# Shaping a nanobody against a TfoX C-terminal domain

The target is a bacterial TfoX C-terminal domain-containing protein.

Target sequence: MLRKGFQDRTVVSQSKGKLRNIGPVSLKWLVEIGVESVSDLEQIGSVEAFCKVRAMGHNPSLNFLYALEGALLDIDWRELSLEECASLRKSVAGIK

Starting nanobody, numbered sequentially along the chain: EVQLVESGGGLVQAGGSLRLSCAASGSTGITLIERWYRQAPGKQRELVASIYLDGVLSYVDSVKGRFTISRDNAENTLYLQMNSLKPEDTAVYYCWDLRVSPGLPNYWGQGTQVTVSS

This is the structural model for those sequences.
């Protein structure tokens, strides 16, 4: 029987909600604040997501902030300009 | 509460131009980031352009050189000037903003339809 056909199905939520640039540890942090998909990240935004993870007592790096913005832009975060990265840093510095 | 209302969409031929507006009303804080998103039929919503708090502009590659995001502080209105429109720009366009006011949610508007015919 065709049990392999059922196993060939990919999890649709992973393909729709995949967060580019985000590794397993960072994904756990995002799940803790209710961010499980790109749509959830679009709602909250990169800056607020970073700040909420920090407020929970984690110590996210600035690379995490850039990774979130890259996910929204659908690019590798290393493609962000120096000006974009500097602006993101200023935004998180304005929120306690 | 803050409400965002997009307008300026419509039907336009390829090569044409449109200017979208996003008017913010209600109690507002200091704006940190403002963005335009779009969603084409059957596709995921995608970021188009952003203004960061210091005025730095960011665009996705598919619109660079054709679209311009801007803000009129006196009117509390965000704009997206769209030039050299292509059929692939057909989508519902949404604005989004982040403001520094503890407890205020980030908001979406209802969207405005842009249809570019070939």
């Amino acid at each position: 029987m065709l049990r392999k056909g059922f196993q060939d199905r990919t999890v649709v939520s992973q393909s729709k909600g995949k967060l580019r640039n985000i590794g397993p540890v960072s994904l756990k942090w995002l799940v803790e604040i209710g961010v499980e998909s790109v749509s959830d990240l679009e709602q909250i935004g990169s800056v607020e997501a970073f700040c909420k993870v920090r407020a929970m007592g984690h110590n996210p790096s600035l690379n995490f902030l850039y990774a979130l913005e890259g996910a929204l832009l659908d690019i590798d975060w290393r493609e962000l300009s120096l000006e974009e990265c500097a602006s993101l840093r200023k935004s998180v510095a304005g929120i306690k | 509460e803050v409400q965002l209302v997009e307008s300026g969409g419509g039907l336009v031929q390829a090569g044409g131009s449109l200017r979208l507006s996003c008017a913010a009303s209600g109690s507002t804080g200091i704006t940190l980031i403002e963005r335009w998103y779009r969603q084409a039929p059957g596709k995921q919503r995608e970021l188009v352009a952003s203004i960061y708090l210091d005025g730095v502009l960011s665009y996705v590659d598919s619109v660079k050189g054709r679209f311009t995001i801007s803000r009129d502080n006196a009117e509390n209105t965000l704009y997206l000037q769209m030039n050299s429109l292509k059929p692939e720009d057909t989508a519902v366009y949404y604005c989004w903003d982040l403001r520094v006011s503890p407890g205020l949610p980030n908001y979406w508007g209802q969207g405005t339809q842009v249809t570019v015919s070939s």

All structures and outcomes here are computed rather than measured, so read every effect on binding as a prediction.

## CDR1, CDR2 and the base of CDR3

Versus the starting design, L32→S with R35→P is predicted to bind far worse. In the binder's CDR1, L32 rests against target I95, while R35 hydrogen-bonds to target S46 and forms a salt bridge with target E69. The variant has no reliable docking position. Proline cannot replace arginine's bonds and may distort the backbone, though the smaller serine could also contribute.

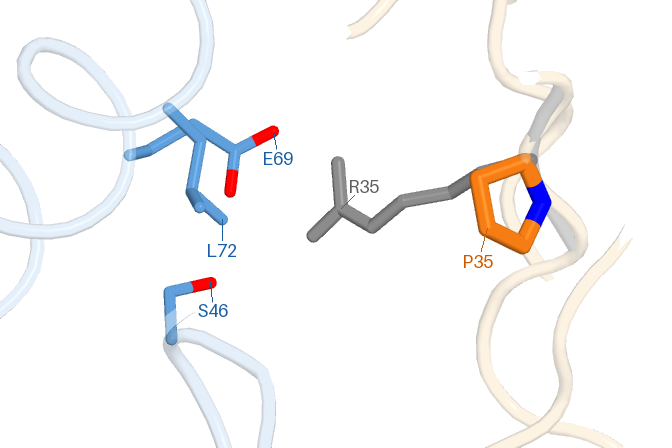
R35→P overlaid on the earlier pose, with the old side chain gray, the new one orange, and target S46, E69 and L72 blue. Each close-up shows one of several predicted models, with close polar atoms joined by dashes; the description keeps to bonds found in a majority of the models.

Applying L53→N and W96→L to the starting design yields a looser predicted binder. L53 lies against target K90 and S91, whereas asparagine only grazes S91. W96 hydrogen-bonds to the backbone of target E42 and Q43 and covers G45; leucine, with no side-chain donor, merely brushes E42. The binder also shifts, and either change could be responsible.

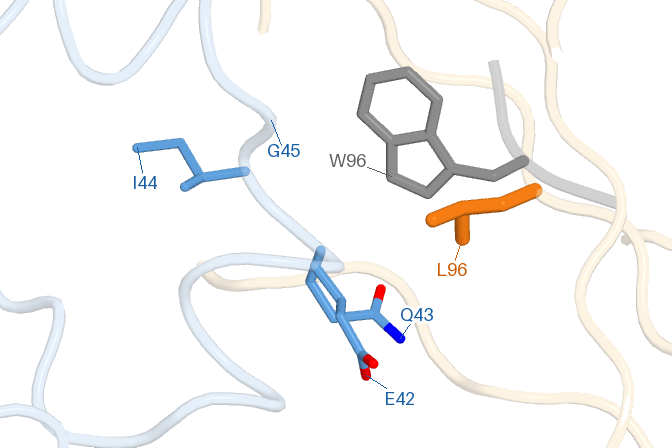
W96→L beside target E42, Q43, I44 and G45.

Once L53→S and D54→N are in the sequence, expected affinity is far lower. Binder D54 hydrogen-bonds to target S87 and pairs with the positive charge of target K90. Asparagine gives up that salt bridge just as serine removes the leucine lying against the same lysine, which may explain why no convincing complex emerges.

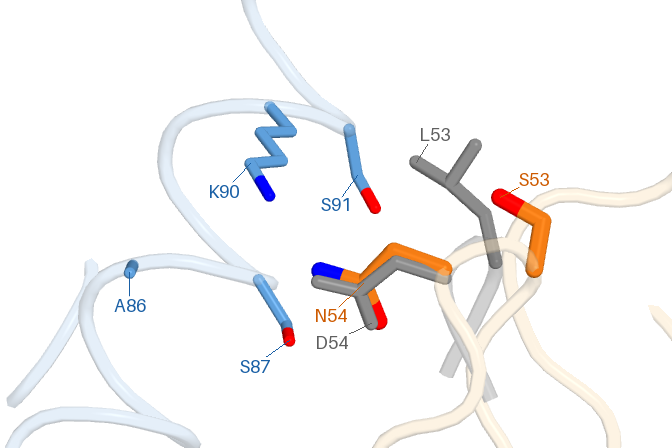
L53→S and D54→N overlaid near target S87, K90 and S91.

With D54→I and W96→H present, the binder's modelled hold loosens sharply. Isoleucine cannot make aspartate's polar bonds to target S87 and K90, and histidine may fall short of the target backbone that tryptophan reaches. The binder's placement becomes uncertain, and the two effects cannot be separated.

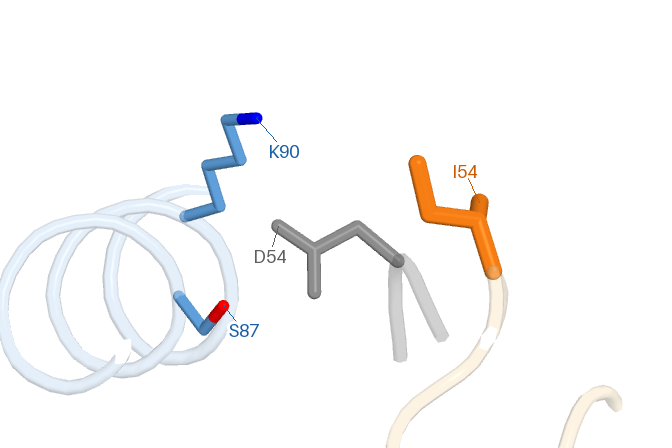
D54→I overlaid near target S87 and K90.

Our model suggests that Y52→H with V56→S greatly hinders recognition. Binder Y52 hydrogen-bonds to target E69 and nestles against target E84, S87 and L88, while V56 touches target E83 and E84. Both replacements offer less nonpolar surface, a plausible reason the variant finds no dependable fit. The starting design remains the best design so far.

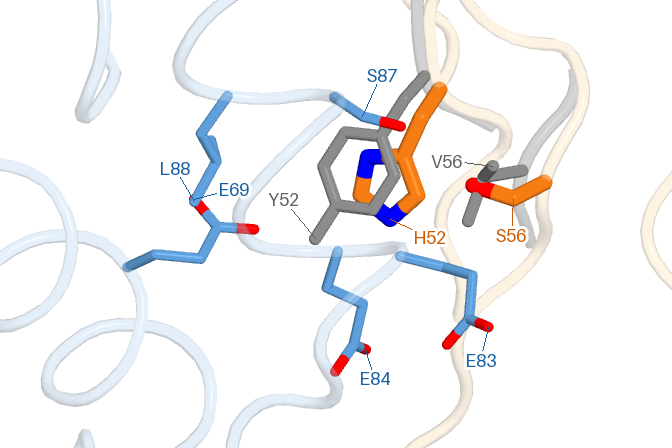
Y52→H and V56→S overlaid near target E69, E83, E84, S87 and L88.

## Along CDR3

Versus the best design so far, L98→E with V100→Y is predicted to bind better. Glutamate keeps leucine's contact with target V47, and neither residue at position 100 touches the target steadily. The gains appear further along the loop: P102 meets target E48, and the backbones of L104 and P105 hydrogen-bond to target Q43. The loop may be settling differently. Both changes are carried forward.

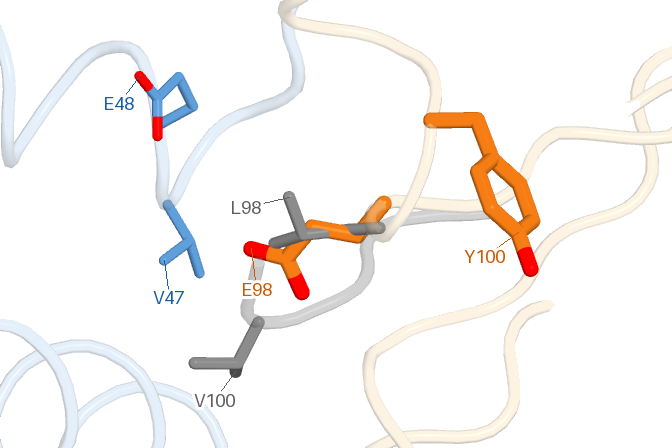
L98→E and V100→Y with target V47 and E48.

Adding E34→R and P105→Y yields a tighter predicted binder. Position 34 has no stable target contact before or after, and Y105 loses proline's backbone bond to target Q43. Elsewhere, V60 gains target L73 and W96 gains target I44, but other CDR3 contacts with target Q43 and E48 disappear, and E98 approaches the like-charged target E48. These contacts do not clearly explain the gain. Both changes join the best design so far.

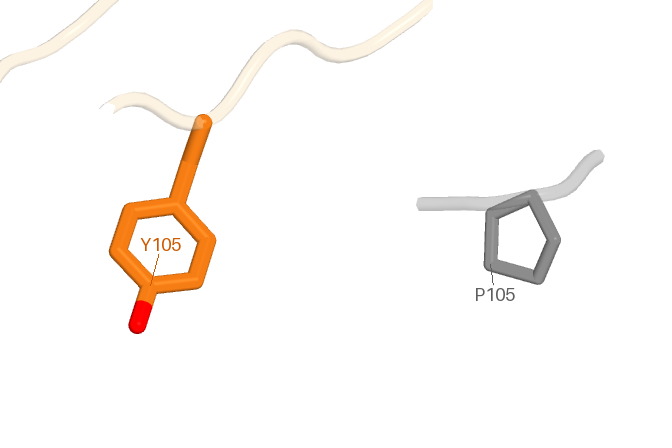
P105→Y, with the old binder overlaid on the new pose and no target residue near enough to draw.

Once Y59→L and N106→P are in the sequence, predicted affinity is about the same. Y59 has only a glancing contact with target L73 to lose. N106 hydrogen-bonds to target E48 and the backbone of target I44, while proline only skims that patch, and V60 also leaves target L73. These contacts appear dispensable here, but a tie brings no gain, so neither change is kept.

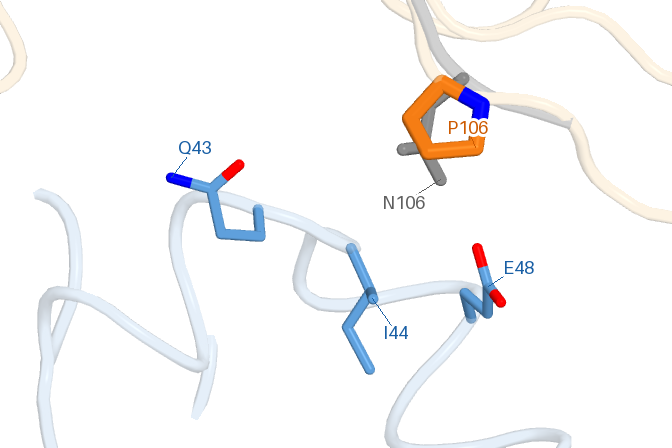
N106→P beside target Q43, I44 and E48.

## CDR2 and CDR3 against the target's helices

With Y52→F and L53→E present, the binder's computed hold stays about level. Phenylalanine lacks the hydroxyl that bonds to target E69, but its ring sits against target S87 and L88. E53 makes no lasting contact, so leucine's packing against target K90 is not traded for a salt bridge. Neither change is kept.

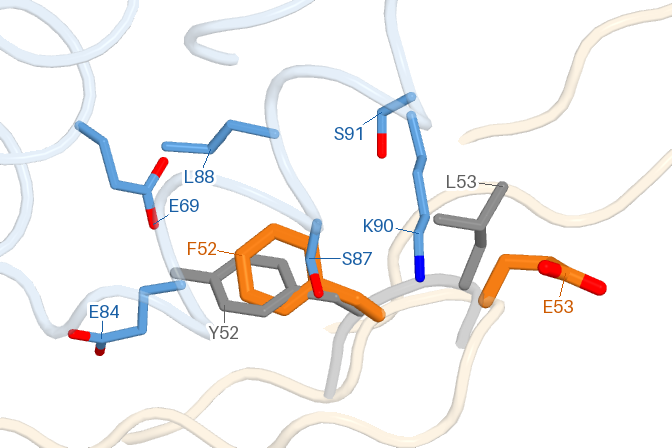
Y52→F and L53→E with target E69, S87, L88, K90 and S91.

Our model suggests that Y52→F with L57→T hardly affects recognition. The ring again meets target S87 and L88, and either residue at 57 only brushes target E84. L53 loses target K90 and S91, and V56 loses target E84, at no evident cost. Both phenylalanine designs imply that Y52's hydroxyl is optional. This pair is also set aside.

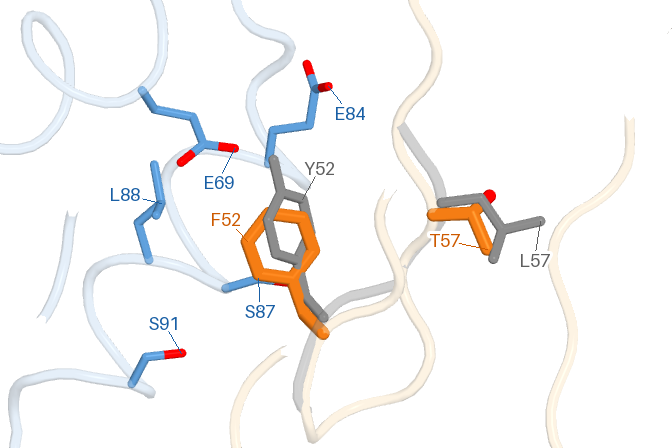
Y52→F and L57→T with target E69, E84, S87 and L88.

Versus the best design so far, S50→A with Y52→R is predicted to bind far worse. Binder S50 scarcely reaches target E69, so suspicion falls mainly on position 52. Arginine might seem suited to the acidic target E69 and E84, yet no reliable complex forms. A flexible, charged chain probably cannot stand in for the flat ring.

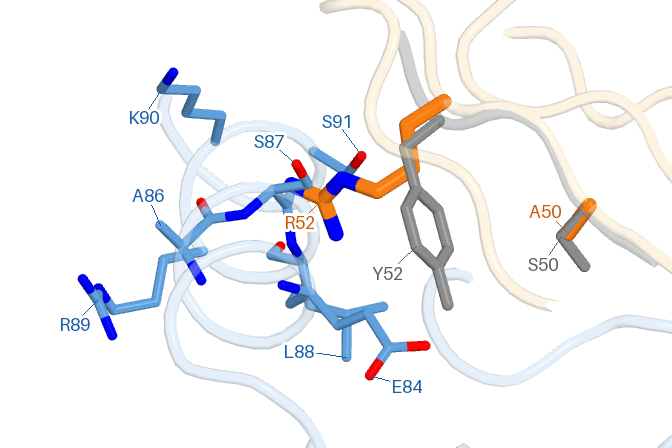
S50→A and Y52→R overlaid near target E84, S87 and L88.

Applying L53→I and Y100→H yields a binder predicted to be roughly equivalent to the best design so far. Isoleucine touches target K90 and S91 more lightly than leucine does. Y100 by now leans on target I95, and histidine preserves that contact, suggesting either ring serves. Neither change is carried forward.

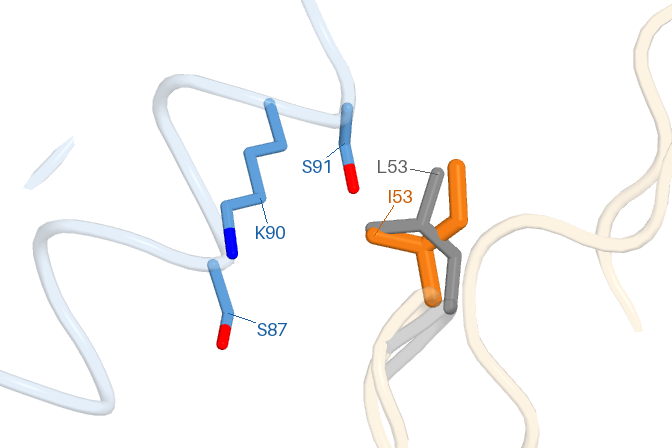
L53→I beside target S87, K90 and S91.

Once Y52→H and L104→W are in the sequence, expected affinity falls steeply. Binder L104 fits among target V47, E48, C51 and I95, where tryptophan may be too bulky. The variant cannot be placed with confidence, but histidine at 52 also accompanies an earlier large loss, so the blame need not lie with W104.

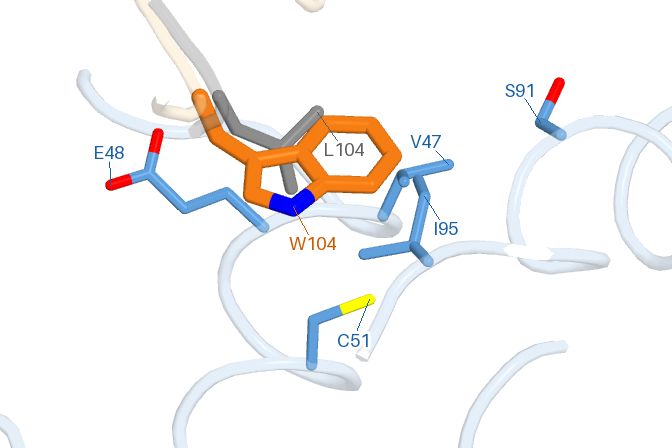
L104→W overlaid near target V47, E48, C51 and I95.

With L53→E and L57→K present, the modelled hold is essentially unchanged. Both new charges look complementary to the target, yet E53 only grazes target S91, and K57 stays on the fringe of target E84. Y52 gains contact with target L88. Nearby opposite charges do not guarantee a salt bridge, and the pair is dropped.

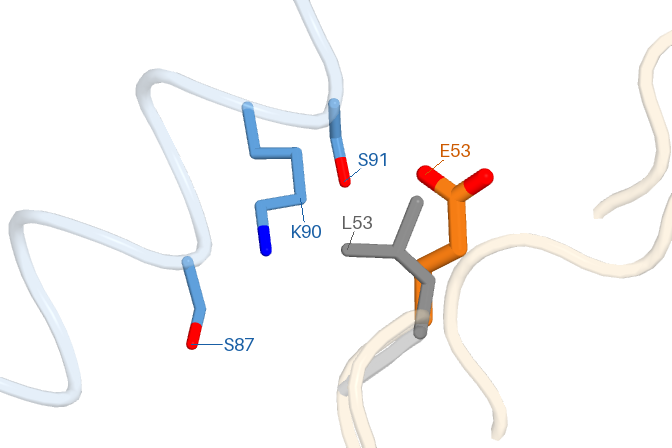
L53→E beside target S87, K90 and S91.

Our model suggests that L53→V with S58→K leaves recognition much the same. Valine retains contact with target K90. K58 replaces serine's hydrogen bond to target E84 with a salt bridge and reaches target L73, which V60 releases. The exchanges may cancel, and neither change is kept.

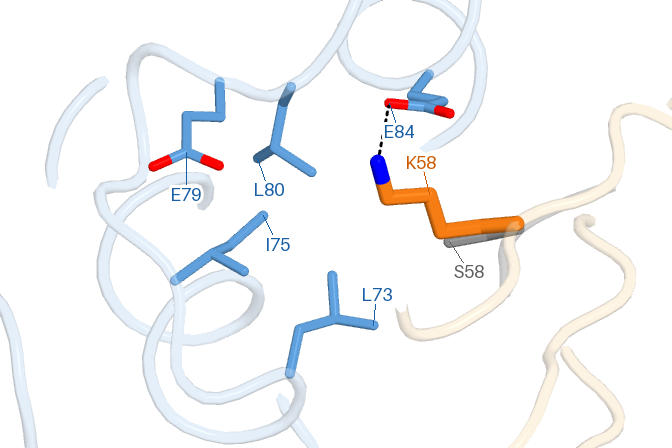
S58→K near target L73, L80 and E84.

## CDR1 and target E69

Versus the best design so far, R35→H with L53→E is predicted to bind far worse. No trustworthy docking remains. Since E53 is tolerated in two other designs, H35 is the likelier cause: shorter than arginine and mostly uncharged, it is poorly equipped to bridge target S46 and E69.

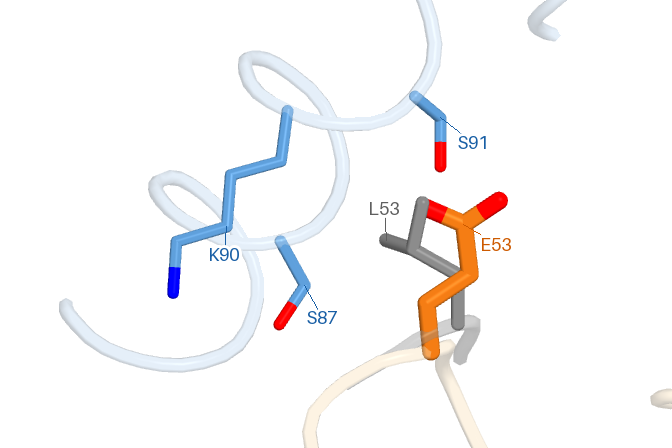
L53→E overlaid near target S87, K90 and S91.

Applying I33→H and R35→L yields a far looser predicted binder. Where I33 only skims the target, histidine gains a hydrogen bond to target S91. However, L35 loses arginine's bonds to target S46 and E69, while L53 leaves target K90 and V60 leaves target L73. The new bond apparently cannot repay these losses.

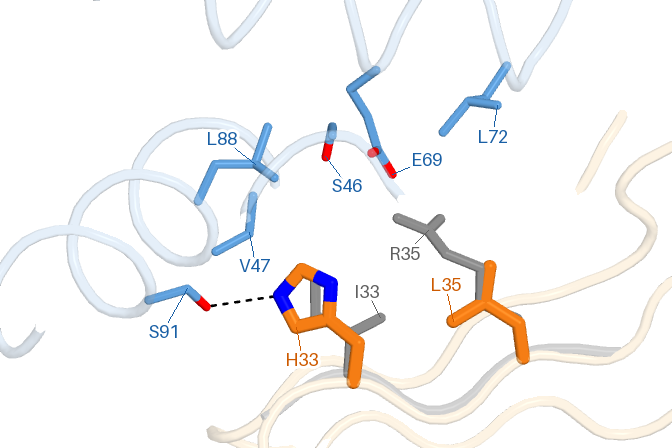
I33→H and R35→L with target S46, V47, E69 and S91.

## The whole interface

The best design overall carries E34→R, L98→E, V100→Y and P105→Y, and is predicted to bind far better than the start.

Final sequence: EVQLVESGGGLVQAGGSLRLSCAASGSTGITLIRRWYRQAPGKQRELVASIYLDGVLSYVDSVKGRFTISRDNAENTLYLQMNSLKPEDTAVYYCWDERYSPGLYNYWGQGTQVTVSS

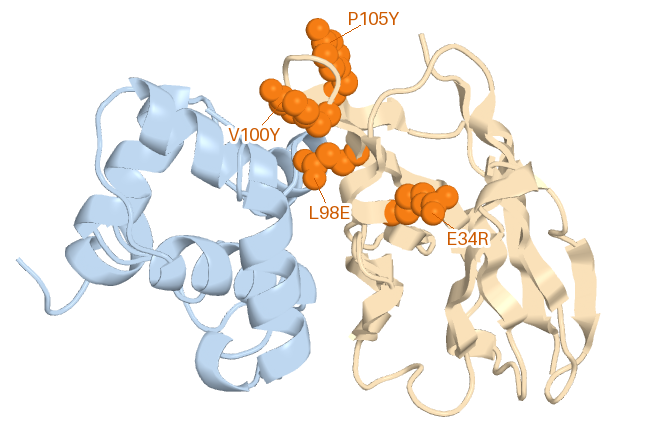
The final complex, with the target pale blue, the binder pale orange and the changed side chains as orange spheres.

The predictions most consistently favor a long, positive arginine at binder position 35, facing target S46 and E69, and a tyrosine or phenylalanine ring at 52, near target S87 and L88. They also favor an acidic D54 beside target K90 and a large, hydrogen-bonding W96 against the target backbone. Leucine at 104 appears to suit the largely nonpolar patch around target V47 and I95, on weaker evidence. Each preference is inferred from paired changes.

Binder positions 53, 57 and 58 accept other side chains without predicted gain. The favored pairs, E98 with Y100 and R34 with Y105, make few direct contacts and may act indirectly. The predictions favor keeping those pairs while avoiding proline, histidine or leucine at 35, histidine or arginine at 52, a neutral residue at 54, and a smaller side chain at 96.